# Design review: a minibinder against a DjlA domain protein

The target is the co-chaperone DjlA N-terminal domain-containing protein from Maritimibacter sp.

Target sequence: MGFFNRFLSPRGSALPEQAFQVLLFGPAVARISIAGKDADAELKALAGAVEALGFPQGFSFDRVCATAAEVVRQIRIDGISGFTDRMKTELTDREKGDAMRLALVAVVRAPQGDAGDLGILLGMAEYIGMSRSEFRALREACKAFG

Starting binder sequence: FTEGELKWLLSQLKTQQGYAEEVRENGGEEKPYTAETVTRSMVQILKNEFGIPTDEEARRILEELKRILAEMQRQ

All structures and binding outcomes here are computed predictions, not measurements.

## 1. Candidate W8->M/T15->M

W8->M/T15->M is predicted to be very harmful relative to the starting template. In the binder's first helix, W8 rests against target I80, S81 and Y127 and hydrogen-bonds to T84, while binder T15 bonds to target E126 and, through backbone, R132. With two methionines, the binder has no reliable placement. Losing the indole ring, the hydroxyl or both may be responsible.

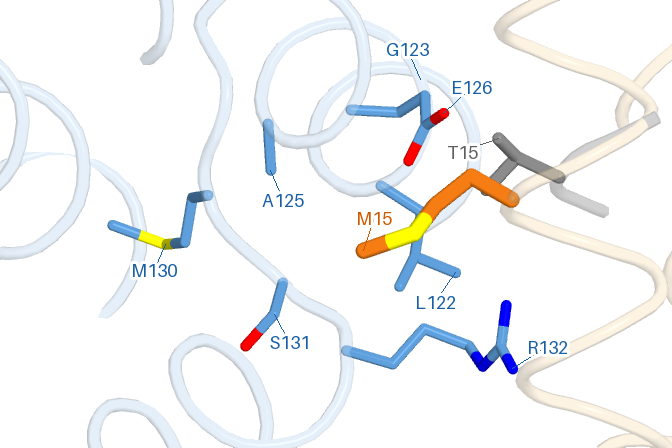
T15->M near target L122, G123, E126 and R132, with the old side chain gray, the new one orange and target residues blue. Only one of the repeated predictions is pictured each time, with dashes for its possible hydrogen bonds; some don't hold up in repeat predictions, and the text doesn't count them.

## 2. Candidate W8->R/Q44->K

The prediction for W8->R/Q44->K is strongly harmful. R8 keeps only the tryptophan's contact with target I80, and neighboring binder residues lose their packing against target G123 and Y127. In the second helix, K44 gains salt bridges to target D114 and D117 but approaches the positive K37. The new ion pairs apparently cannot make up for a loosened first helix.

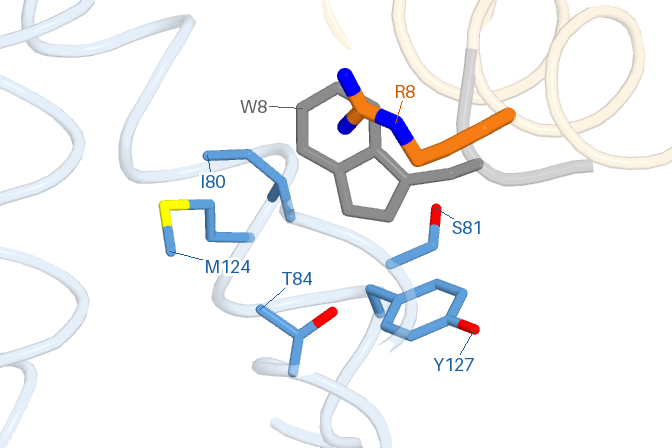
W8->R beside target I80, S81, T84 and Y127.

## 3. Candidate T37->N/S41->R

Together, T37->N/S41->R are predicted to do considerable harm. N37 gives up the threonine's contact with target A115. R41 reaches much farther than serine, pairing with target D114 and D117 and lying against G116 and I120. Elsewhere, binder Y33 moves from target G119 to G116, and binder N48 stops packing against target I34. Arginine may be too bulky here, though its effect is not isolated.

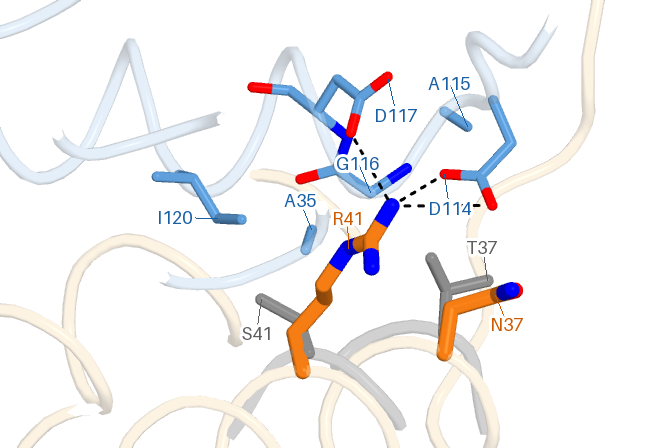
T37->N/S41->R with target D114, A115, G116, D117 and I120.

## 4. Candidate Q16->K/P32->Y

Q16->K/P32->Y is expected to be very harmful. K16 replaces packing against target G119 with a hydrogen bond to its backbone, and Y32 loses the proline's faint contact with target A115. In the same loop, binder K31 loses its bond to target G113, and binder E29 nears the like-charged target E140. Removing proline may disturb the loop's shape.

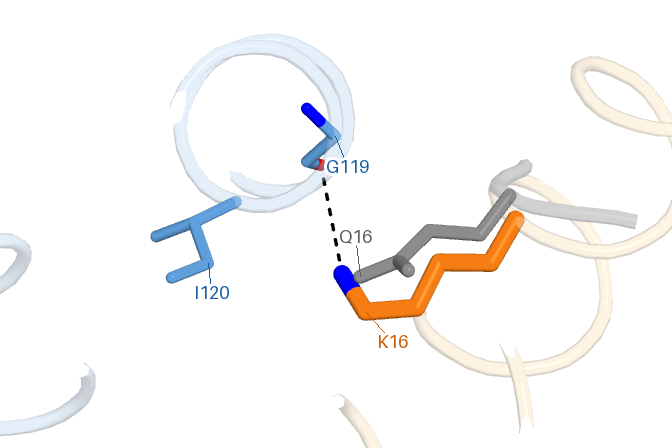
Q16->K next to target G119 and I120.

## 5. Candidate E5->D/Y33->F

E5->D/Y33->F is predicted to be helpful, and this candidate becomes the template. Where E5 only grazes target S81, the shorter D5 hydrogen-bonds to it. F33 stays on target G119 and trades A115 for L118, while binder Q16 gains a bond to the target G119 backbone. A better-placed carboxylate and a less polar ring beside leucine are both plausible contributors.

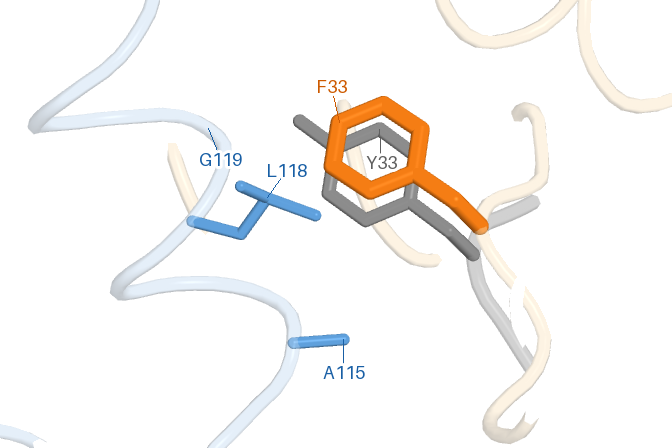
Y33->F with target A115, L118 and G119.

## 6. Candidate Q16->S/N48->L

Against the new template, Q16->S/N48->L is predicted to be highly harmful. S16 hardly reaches target G119, which glutamine both contacts and hydrogen-bonds. L48 still touches target I34, but its nonpolar side chain cannot reproduce asparagine's bond to that residue's backbone. Each edit removes a polar contact without replacing it, which may explain the result.

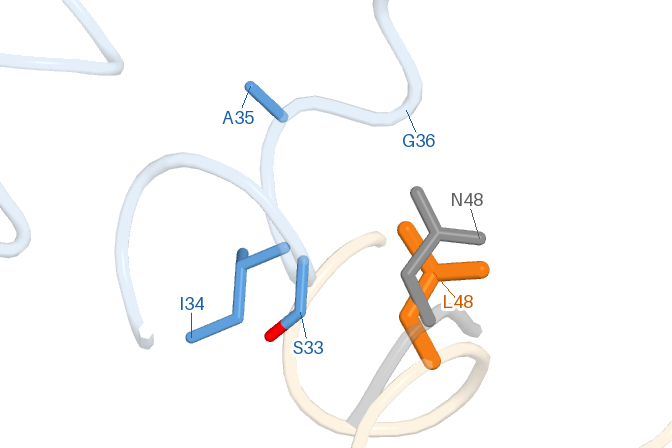
N48->L beside target S33, I34, A35 and G36.

## 7. Candidate E29->Q/T37->Y/Q44->Y/E49->W

The combination E29->Q/T37->Y/Q44->Y/E49->W is computed to be very harmful. All the new rings find partners: Y37 meets target A115, Y44 meets target I34, and W49 meets target A30, I80 and I120. However, neutral Q29 loses the salt bridge to target R139, and target I34 loses its packing with binder I45 and its bond with binder N48. The added bulk may displace more useful contacts than it creates.

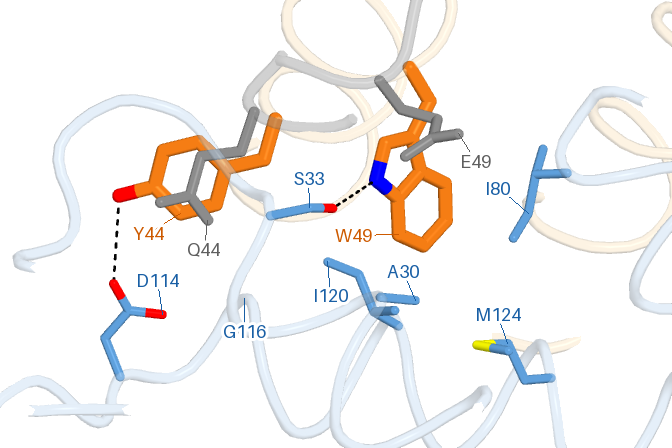
Q44->Y/E49->W among target A30, S33, I80 and I120.

## 8. Candidate E22->Q/K31->T/N48->H/E49->W

E22->Q/K31->T/N48->H/E49->W is predicted to be harmful. Q22 still reaches target R132 and R136, but with hydrogen bonds in place of salt bridges, and H48 loses the bond to the target I34 backbone. T31 gains packing against target A115, and W49 spreads across target A30, I34, I80 and I120. The extra nonpolar contact seems insufficient to offset the polar losses.

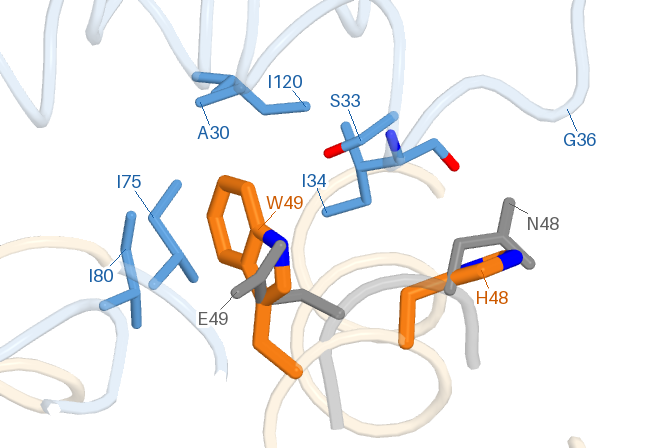
N48->H/E49->W with target A30, I34, I80 and I120.

## 9. Candidate Q12->M/Y19->F/E30->D/S41->T

The prediction for Q12->M/Y19->F/E30->D/S41->T is helpful, so all four edits enter the template. M12 extends beyond target G123 to I120 and M124, F19 adds target L118, and T41 settles against target I120. D30, unlike the glutamate, touches target L118 and forms a salt bridge with R139. Binder E29 also gains target K143, despite nearing E140, and binder E49 bonds to target S33.

Fuller coverage of the target's nonpolar helix face is a likely reason, although no single edit can take the credit. Binder Q16 loses its hydrogen bond to target G119, so that bond appears dispensable.

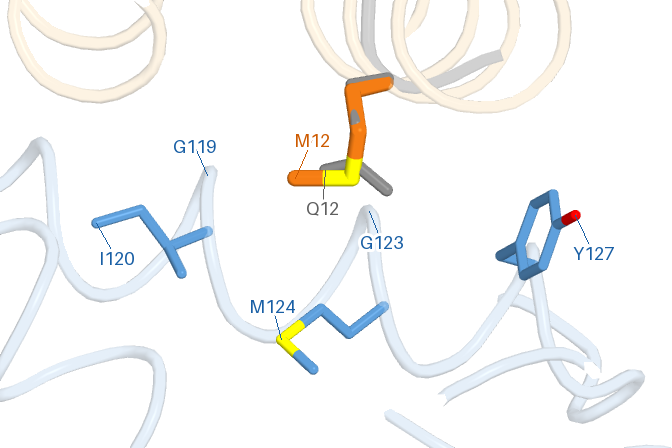
Q12->M near target I120, G123 and M124.

## 10. Candidate E25->R/M72->L

E25->R/M72->L is predicted to be severely harmful. Neither position, in the binder's first and third helices respectively, has a stable target contact before or after. Yet the binder shifts, separating M12 from target I120 and F19 from target L118, and breaking the backbone bond between T15 and target R132. Contacts at the edited sites do not explain this.

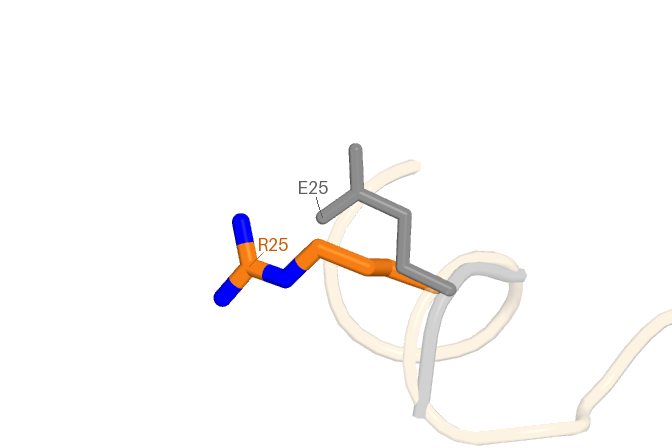
E25->R, with the old binder laid onto the new pose and no target residue close enough to draw.

## 11. Candidate D5->M/E22->L

Substantial harm is predicted for D5->M/E22->L, and no dependable bound arrangement emerges. In the template, D5 hydrogen-bonds to target S81, and E22 pairs with target R132 and R136. Nonpolar side chains can do neither, so the first helix probably loses an attachment near each end.

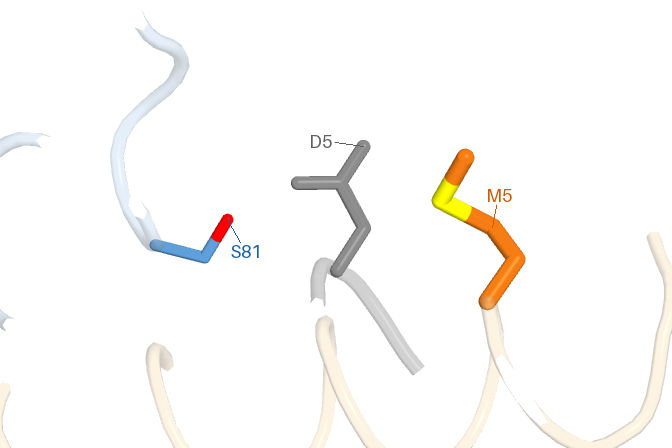
D5->M beside target S81, with the variant laid onto the template's pose.

## 12. Candidate F33->E/I45->D

F33->E/I45->D is expected to be very harmful, leaving the binder's position uncertain. F33 ordinarily covers target A115 and G119, and I45 leans on target I34. Carboxylates are costly to remove from water, and these nonpolar partners offer little in return. The edits may also unsettle the binder's own fold.

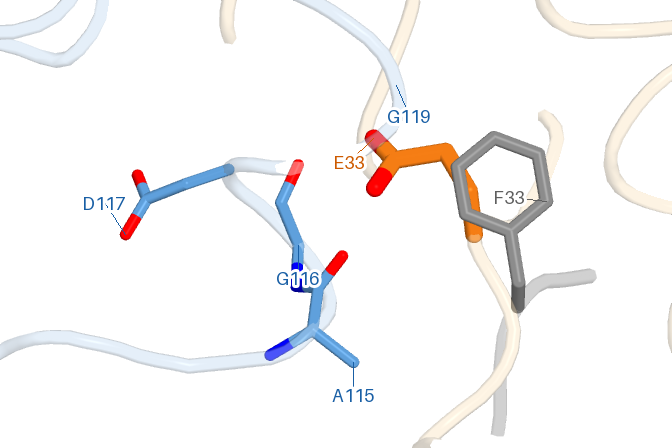
F33->E near target A115, G116, D117 and G119.

## 13. Candidate S11->D/E22->K

The pair S11->D/E22->K is predicted to be strongly harmful and yields no convincing complex. D11 introduces a charge where serine lies against target Y127. K22 puts a positive charge where glutamate pairs with target R132 and R136. Repulsion from those arginines is a natural explanation, though the aspartate may contribute.

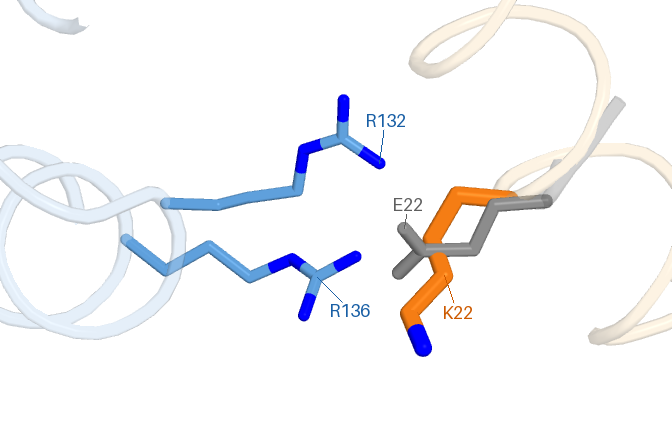
E22->K with target R132 and R136, the variant superimposed on the template's pose.

## 14. Candidate D5->E/Q44->A/N48->K/E49->D

D5->E/Q44->A/N48->K/E49->D is computed to be harmful. E5 loses the hydrogen bond to target S81, K48 the one to the target I34 backbone, and D49 the one to target S33. Binder position 44 is marginal either way. Both acid swaps preserve charge, which suggests that side-chain length matters for these bonds.

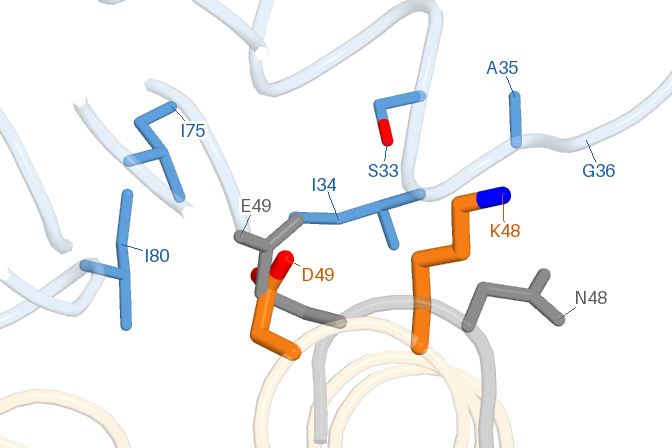
N48->K/E49->D beside target S33, I34 and I80.

## 15. Candidate F19->D/D30->E/P32->A/R40->K

Predictions mark F19->D/D30->E/P32->A/R40->K as very harmful. D19 gains salt bridges to target R132 and R136 but gives up L118. Although A32 now contacts target A115, the binder's loop acids disengage: E30 has no lasting partner, and E29 loses target R139 and K143. K40 also fails to keep arginine's salt bridge to target D114. These scattered losses seem to outweigh the gains.

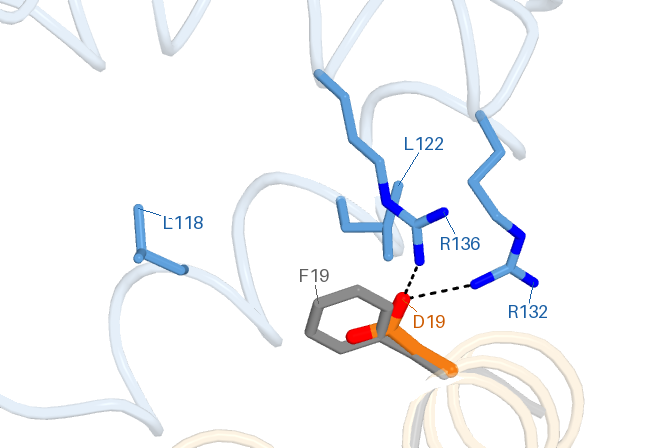
F19->D among target L118, L122, R132 and R136.

## 16. Candidate F19->L/E22->P/N48->D/E49->Y

F19->L/E22->P/N48->D/E49->Y is predicted to be highly harmful. L19 retains only target L122, while P22 loses both target arginines and may distort the first helix. D48 moves its backbone bond from target I34 to A35, and Y49 lies across target A30, I34, I80 and M124. Meanwhile, binder S11, M12 and D30 lose packing against target Y127, M124 and L118, respectively. Broader contact at position 49 apparently does not compensate.

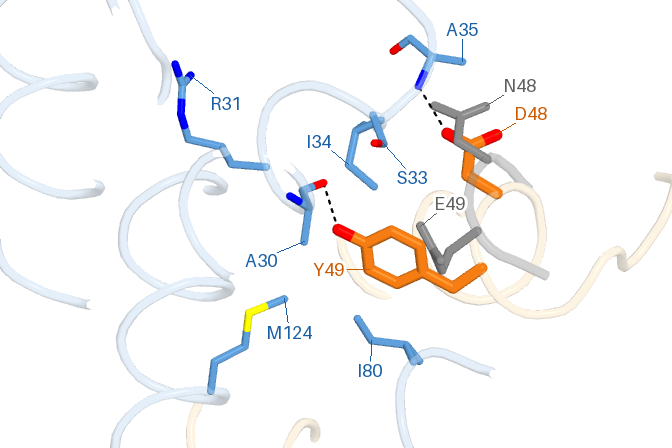
N48->D/E49->Y with target A30, I34, A35, I80 and M124.

## The resulting design

Candidate 9 is the best overall and is predicted to be a large improvement on the start. It carries E5->D/Q12->M/Y19->F/E30->D/Y33->F/S41->T, and its interface is modelled with confidence.

Final binder sequence: FTEGDLKWLLSMLKTQQGFAEEVRENGGEDKPFTAETVTRTMVQILKNEFGIPTDEEARRILEELKRILAEMQRQ

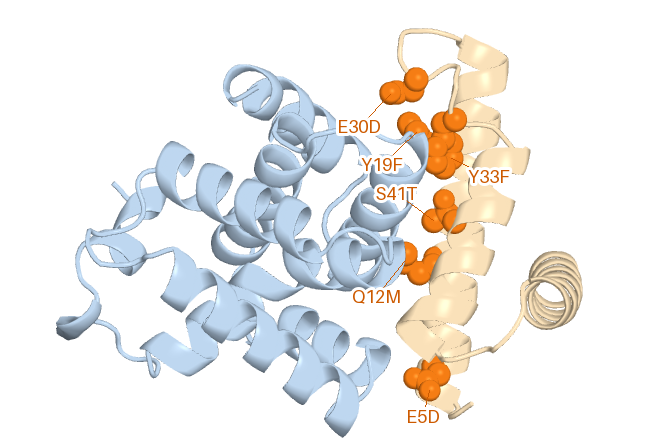
The final complex, with the target pale blue, the binder pale orange and side chains that differ from the start as orange spheres.

## What this target wants from a binder

The predictions favor close, largely nonpolar coverage of the target helix from A115 to Y127. On the binder, that means tryptophan at 8, methionine at 12, phenylalanine at 19 and 33, and compact threonines at 15, 37 and 41. Binder I45 and F50 extend the coverage to target I34 and I80. Every candidate combines edits, so preferences at single positions remain inferences.

Around this center, the favored polar residues match their partners in both charge and reach. Binder E22 faces target R132 and R136, the loop acids E29 and D30 face the target's R139/K143 patch, and binder R40 pairs with target D114. Binder D5, N48 and E49 hydrogen-bond to target S81, the I34 backbone and S33, respectively.

The predictions argue against charges at binder positions 8, 19, 33, 41 and 45, against removing the acid at 22, and against replacing N48. Large rings at 49 add packing but appear only in candidates predicted to be harmful. The favored edits are modest changes in size or polarity that refine the fit while preserving the existing salt bridges.